Designing a minibinder against an RNase III domain-containing protein from Lichtheimiaceae

The surface that the binder covers is mostly helical, with patches of leucine and aromatic side chains set among arginines and a glutamate, and loops at its edges. It belongs to an RNase III domain-containing protein from Lichtheimiaceae. All structures and effects on binding described here come from computer prediction, not from experiments.

The target sequence, possibly one domain of the protein: MLRTVLGRRSFHTTIINRVEKAASPEFNVESASQRLGVSFTTPNILQRALTHKSFKHANEPTNERLEALGGRVISLFATEKAFQNNAIDIAEEVNEKINPTQLANVFDTLNLESGLQYHLRDGATSNVKANAYKAIVGAIYHDKGFSAAREFVQKHL

The starting binder, 94 residues long: SDEEAIERQERILLRFLEEVERFLKQDPDLYRHFKDVIPTLKRIFRLFKQSPQATAETAEEWVKELKEVLLEPIRDYILLRDEERDRDRDRDRD

Backbone model:
């Protein structure tokens, strides 16, 4: 039984293919900021938010810390909403609202995929997009403070 | 009683929030960025208290989580700010 599920190995897959993507030449950070409704004052922070940790080019900062910062805003928002909705299981309702698939869907509505930077086996996964969305919220949090980040989440989540 | 334990946990949370607010006020930049988290955490605990999930055990767990939700972002913000200040010094070194 288990062997049947895992028994097929393709002889054409002996090489793990990684896809490297830099921001497209057409991607414009200023127009992206306008679409977000945020006038960033921290240099390069929006591009940093779109740069996954797998994108290892010299001296280009990646989005892990911004992701962590933004994830807390998103978690707080979803938690407050779960309590306000009288959810039976707070953790379950929070996860249903902010799992990686849901956050990736929100990211797609922002039309920022052309700015993503990563180097991954399967290209942009839901996790890459979810991390980028969290990092955008983190960028707003860092640049403008908690209230601005919370308003952004309320508008787009 | 659960009510007494929950009220004790609320007092623990409120004292913690007062201590963190004093820390934040030593740095106007930190205070500006984080001051609004504190009322949000207070509101979440009030909503928790009114919920059917409120017990002595869950109150203790929520207080622990709410403390972490405040402290971790403060650390991450300081690290980001330090990186930016280092980059600015390197750019201005001419």
């Amino acid at each position: 039984m288990l062997r049947t599920v895992l028994g097929r190995r393709s002889f054409h897959t002996t090489i793990i293919n990684r896809v490297e993507k830099a921001a497209s030449p057409e991607f414009n950070v200023e127009s992206a900021s306008q679409r977000l409704g945020v006038s960033f004052t921290t240099p390069n922070i929006l591009q940093r938010a779109l740069t996954h940790k797998s994108f290892k080019h010299a001296n280009e900062p990646t989005n892990e810390r911004l992701e962590a910062l933004g994830g807390r805003v998103i978690s707080l928002f979803a938690t407050e909403k779960a309590f306000q909705n009288n959810a039976i299981d707070i953790a379950e309702e929070v996860n249903e609202k902010i799992n990686p698939t849901q956050l990736a869907n929100v990211f797609d509505t922002l039309n920022l995929e052309s700015g993503l930077q990563y180097h991954l086996r399967d290209g942009a996964t839901s996790n890459v997009k979810a991390n980028a969305y969290k990092a955008i919220v983190g960028a707003i949090y860092h640049d403008k403070g908690f209230s601005a980040a919370r308003e952004f989440v309320q508008k787009h989540l | 009683s659960d009510e007494e334990a929950i009220e004790r946990q609320e007092r623990i949370l409120l004292r913690f929030l007062e201590e963190v607010e004093r820390f934040l006020k030593q740095d106007p930049d930190l205070y500006r960025h984080f001051k609004d988290v504190i009322p949000t955490l207070k509101r979440i605990f009030r909503l928790f208290k009114q919920s059917p999930q409120a017990t002595a055990e869950t109150a203790e767990e929520w207080v622990k989580e709410l403390k972490e939700v405040l402290l971790e972002p403060i650390r991450d913000y300081i690290l980001l700010r330090d990186e930016e200040r280092d980059r600015d010094r390197d750019r201005d070194r001419d």

The binder engages through its second and third helices. Helix 2 runs from the target's Y141 and F146 past L76 and E80 to F83. Helix 3 returns along the target's T79, R72, R65 and R48. All mutations are in the binder, and each mutant is compared with the baseline, the best design so far.

The mutant Y77→N/L80→F ranks far lower than the starting design. In helix 3, N77 keeps the tyrosine's contact with the target's H142 and adds a hydrogen bond. F80 touches the target's R65, L66 and H142, as leucine does, and also reaches R48. Meanwhile the binder's H33 loses its hold on the target's H142 and G145, so the new side chains may shift the helices at a cost elsewhere.

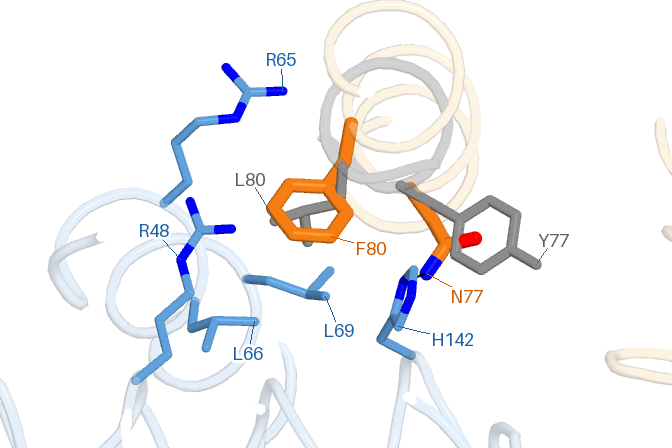
L80→F and Y77→N, with old side chains in gray, new ones in orange, and the target's R48, R65, L66, L69 and H142 in blue. In every panel, a dashed line is a polar contact in that particular model; the text follows the consensus of the predictions, so the two can differ.

F34→W/L47→E/L79→Q is predicted to destabilize the complex greatly. W34 adds the target's L69 to its contact with Y141, and Q79 gains a hydrogen bond to the target's R65. In helix 2, however, L47 rests on the target's F83, while E47 hardly reaches it. Putting a carboxylate by an aromatic ring and near the target's E80 is a plausible cause, though the mutations are not separated.

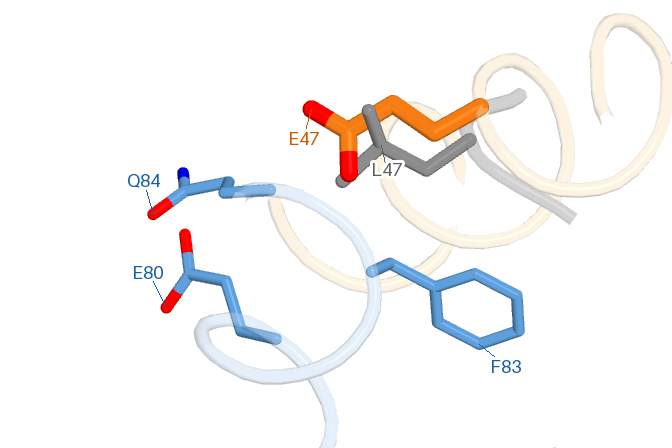
L47→E beside the target's E80, F83 and Q84.

D36→I/E65→W/L80→Y comes out far behind in the prediction. I36 trades a hydrogen bond with the target's S147 for packing on F146, and W65 trades a salt bridge with the target's R72 for packing on S75, L76 and T79. Y80 extends to the target's I45 and R48. The added bulk apparently fails to repay the lost polar interactions.

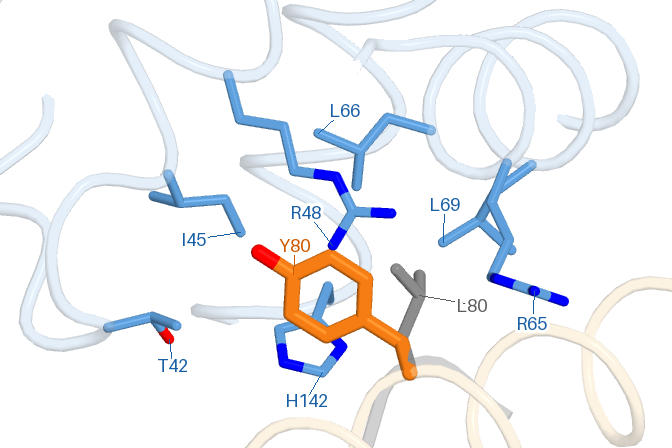
L80→Y among the target's I45, R48, R65, L66 and H142.

E72→L/L80→K is computed to be strongly unfavorable. The binder's E72 forms a salt bridge with the target's R72, which L72 only grazes. K80 gives up the leucine's packing and brings a positive charge near the target's R48, while the binder's D76 and L79 come away from the target's R65. Lysine seems poorly suited to a hydrophobic spot bordered by arginines.

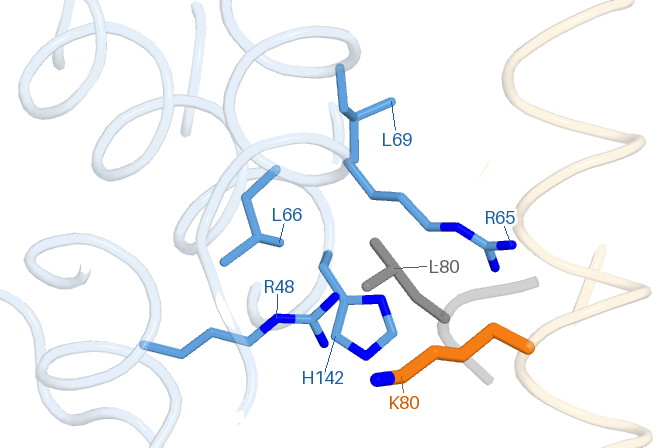
L80→K near the target's R48, R65, L66 and H142.

With L41→F/R43→K/E72→M, the design ranks much lower. F41 still lies on the target's L76, and K43 preserves the salt bridge to the target's E80. M72 packs on the target's R72 but cannot pair with its charge. Contacts from the binder's H33, L47 and D76 are also lost. A larger residue at 41 could be wedging the surfaces apart, but no single cause is established.

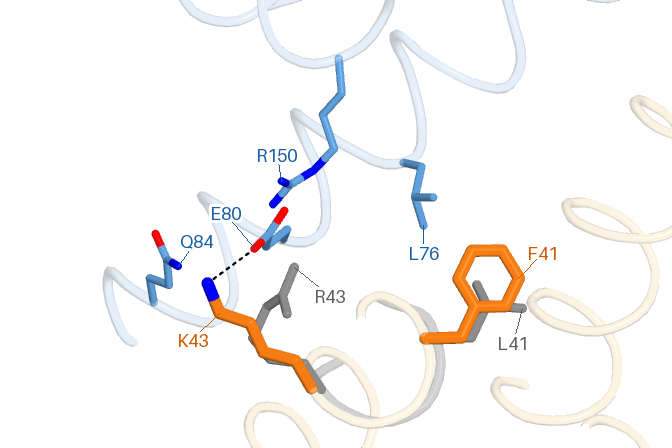
R43→K and L41→F facing the target's L76, E80, Q84 and R150.

W62→F/P73→A/E83→D is predicted to stabilize the complex. All three mutations lie in helix 3. F62 keeps the tryptophan's contacts with the target's T79 and F83 but no longer reaches I90. A73 has little of the proline's contact with the target's R72 and Y141, and D83 retains the salt bridge to the target's R48 while losing that to R65. The target's R72 now pairs with the binder's D76 instead of E72. Lost contacts do not explain a gain; one possibility is that alanine, which can donate the backbone hydrogen bond that proline cannot, makes a more regular helix. This mutant becomes the baseline, and all three mutations carry forward.

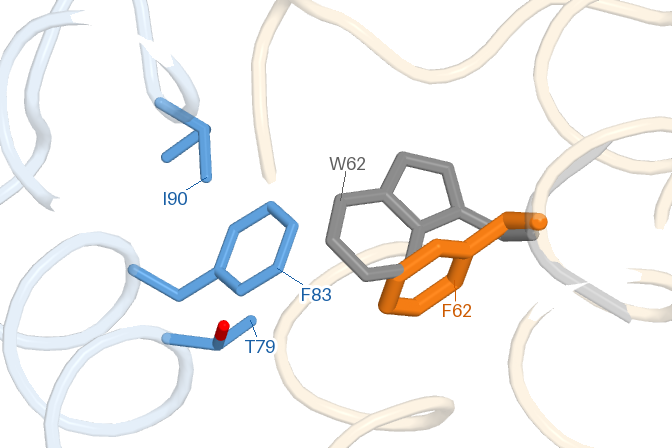
W62→F against the target's T79, F83 and I90.

D76→N/R91→V falls far behind this baseline in the prediction. Asparagine resembles aspartate in shape but has no charge, so the salt bridge to the target's R72 gives way to packing on L69. Near the binder's C terminus, V91 loses the arginine's contact with the target's P43. The binder's E68 picks up the target's R72, but H33 and D36 lose contacts. The charge at 76 may help position the binder, although the change at 91 could also contribute.

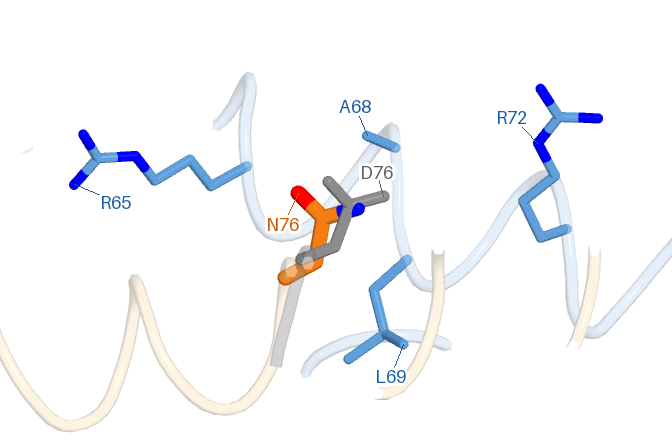
D76→N near the target's R65, A68, L69 and R72.

T40→N/L47→Y also ranks far lower. In helix 2, N40 stays on the target's F146 and adds a hydrogen bond to E80. Y47 keeps the leucine's contacts with the target's F83 and Q84, reaches E80 and hydrogen-bonds to Q84. These gains leave the result unexplained, though asparagine's weak helix propensity or tyrosine's bulk might matter.

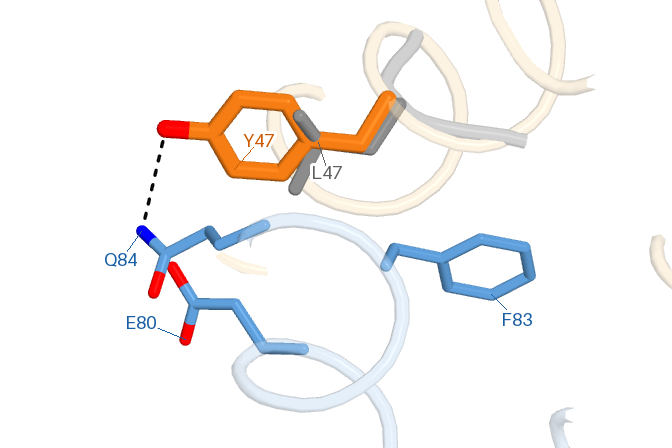
L47→Y beside the target's E80, F83 and Q84.

H33→K/E72→G is computed to be favorable. At the near end of helix 2, K33 keeps the histidine's hydrogen bonds with the target's Y141 and H142. It packs along the target's K144 and G145 instead of Y141 and H142, and makes a backbone hydrogen bond with F146. A slender, flexible lysine may suit the exposed carbonyls where this target helix ends. G72 nearly abandons the target's R72, so a side chain here appears dispensable in this background. Neither mutation can be credited alone, and both enter the new baseline.

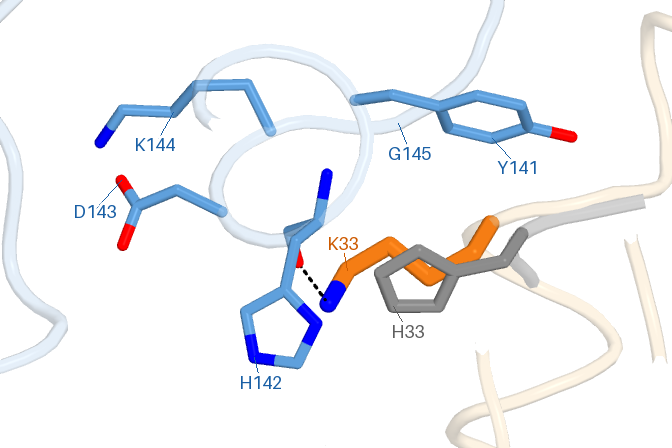
H33→K alongside the target's Y141, H142, D143, K144 and G145.

R43→K/Q50→K/E84→I ranks about level with that baseline. K43 keeps the salt bridge to the target's E80 and, like arginine, sits near the like-charged R150. Binder position 50 makes no lasting contact either way. In helix 3, I84 stays on the target's T42 and exchanges a salt bridge with R48 for packing on H142, perhaps an even trade.

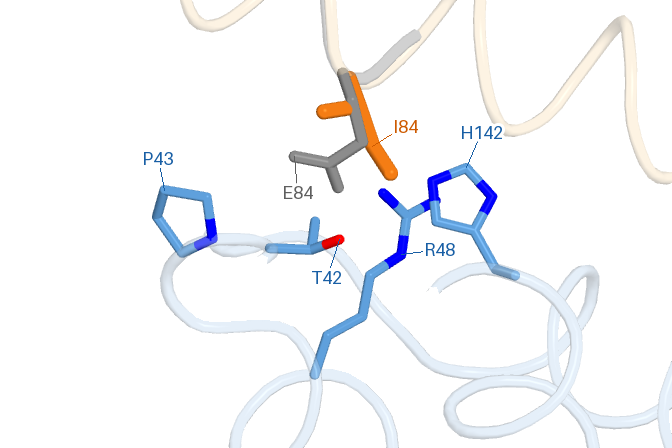
E84→I near the target's T42, P43, R48 and H142.

For I6→V/V69→F/E84→I, the prediction is essentially unchanged. Binder position 6, in helix 1, is off the interface. F69, in helix 3, keeps the valine's contact with the target's L76 and adds R72, while I84 makes the same exchange as before. The binder's K33 and D36 lose some contacts, which may offset the extra packing.

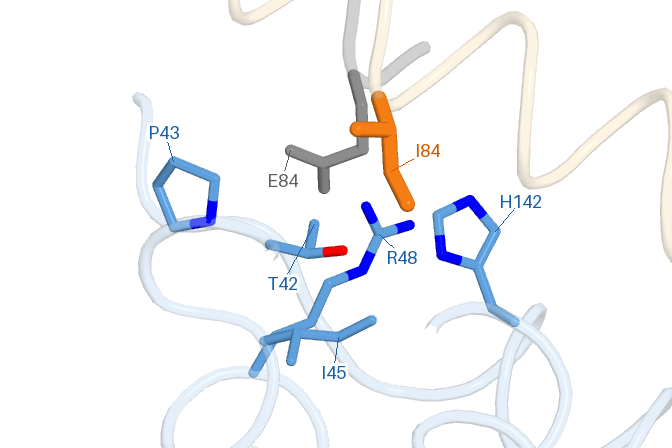
E84→I with the target's T42, P43, I45, R48 and H142.

R43→K/F45→Y/V69→F is computed to be roughly neutral. Binder position 45 has no stable contact with the target, F69 again spans the target's R72 and L76, and K43 still pairs with the target's E80. Lysine at 43 has now appeared in two neutral mutants, so it is an unlikely sole cause of the earlier drop with L41→F/R43→K/E72→M.

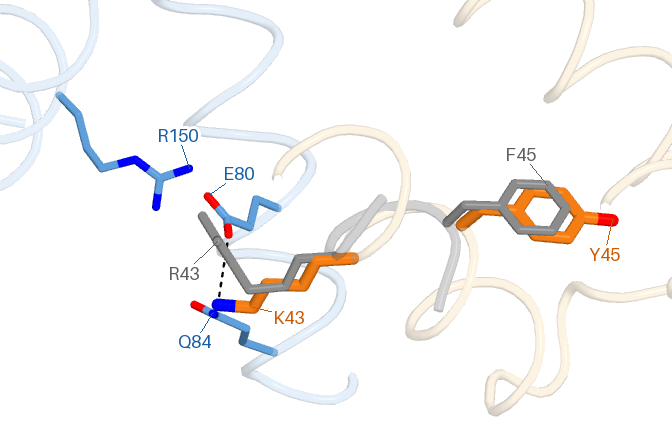
R43→K and F45→Y, shown with the target's E80, Q84 and R150.

V69→F/E84→I comes out neither ahead nor behind. F69 again adds the target's R72, I84 swaps the target's R48 for H142, and the binder's K33 loses touch with the target's K144 and F146. Since the outcome is the same with and without I6→V, that mutation appears to matter little.

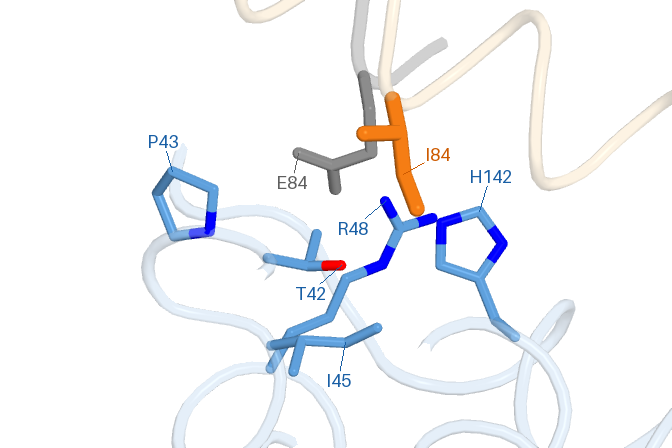
E84→I amid the target's T42, I45, R48 and H142.

K33→L/F62→Y/R81→N is predicted to destabilize the complex substantially. L33 keeps the hydrogen bonds made by its own backbone, but its side chain cannot bond to the backbone of the target's H142, and it leaves K144 and G145 for Y141. Y62 stays on the target's F83 but loses T79. N81 gains a hydrogen bond to the target's H142, which arginine scarcely contacts. The missing donor at 33 and the added hydroxyl at 62 are both reasonable suspects.

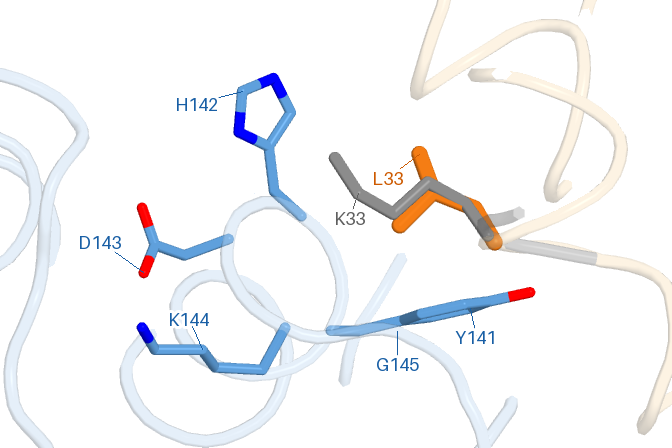
K33→L alongside the target's Y141, H142, K144 and G145.

S51→D/V69→A/R75→K leaves the ranking about where it is. D51, in the loop after helix 2, lies on the target's F83 as serine does. A69 loses the valine's contact with the target's L76, and the binder's Q53 loses some of its grip on the target's A87 and I90. K75 removes a positive charge from beside the target's R72, which may compensate. The baseline stands.

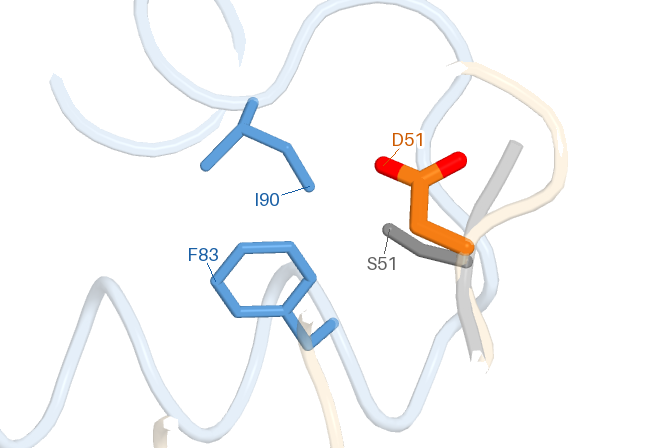
S51→D near the target's F83 and I90.

The best design overall carries H33→K/W62→F/E72→G/P73→A/E83→D. It ranks far higher than the start, and its interface is predicted with confidence.

Its sequence: SDEEAIERQERILLRFLEEVERFLKQDPDLYRKFKDVIPTLKRIFRLFKQSPQATAETAEEFVKELKEVLLGAIRDYILLRDDERDRDRDRDRD

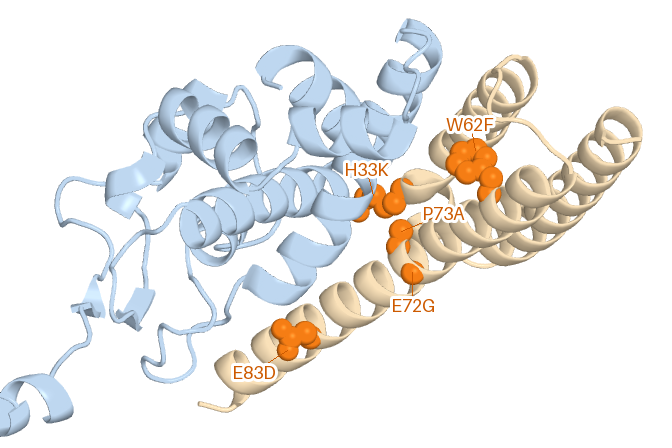
The whole final complex, with the target in pale blue, the binder in pale orange and the side chains that differ from the start as orange spheres.

On this target, the predictions favor hydrophobic packing with polar partners around it. The binder's F34, V37 and T40 cover the target's Y141 and F146. Its L41 and I44 meet the target's L76, and its L47, F48 and F62 surround the target's F83. Its L80 rests on the target's R65, L66 and L69.

Around this core, the favored design has a hydrogen-bond donor at binder position 33 for the backbone of the target's H142, and D36 for the target's S147. Arginine or lysine at 43 meets the target's E80, and acids at 76 and 83 meet the target's R72 and R48. Alanine replaces proline at 73, while positions 69 and 84 tolerate quite different side chains.

The predictions argue against aromatics or lysine at binder position 80, glutamate or tyrosine at 47, leucine at 33 and loss of the charge at 76. Each of these is seen only alongside other mutations, so the warnings are provisional. Added bulk and extra contacts do not by themselves bring stronger predicted binding.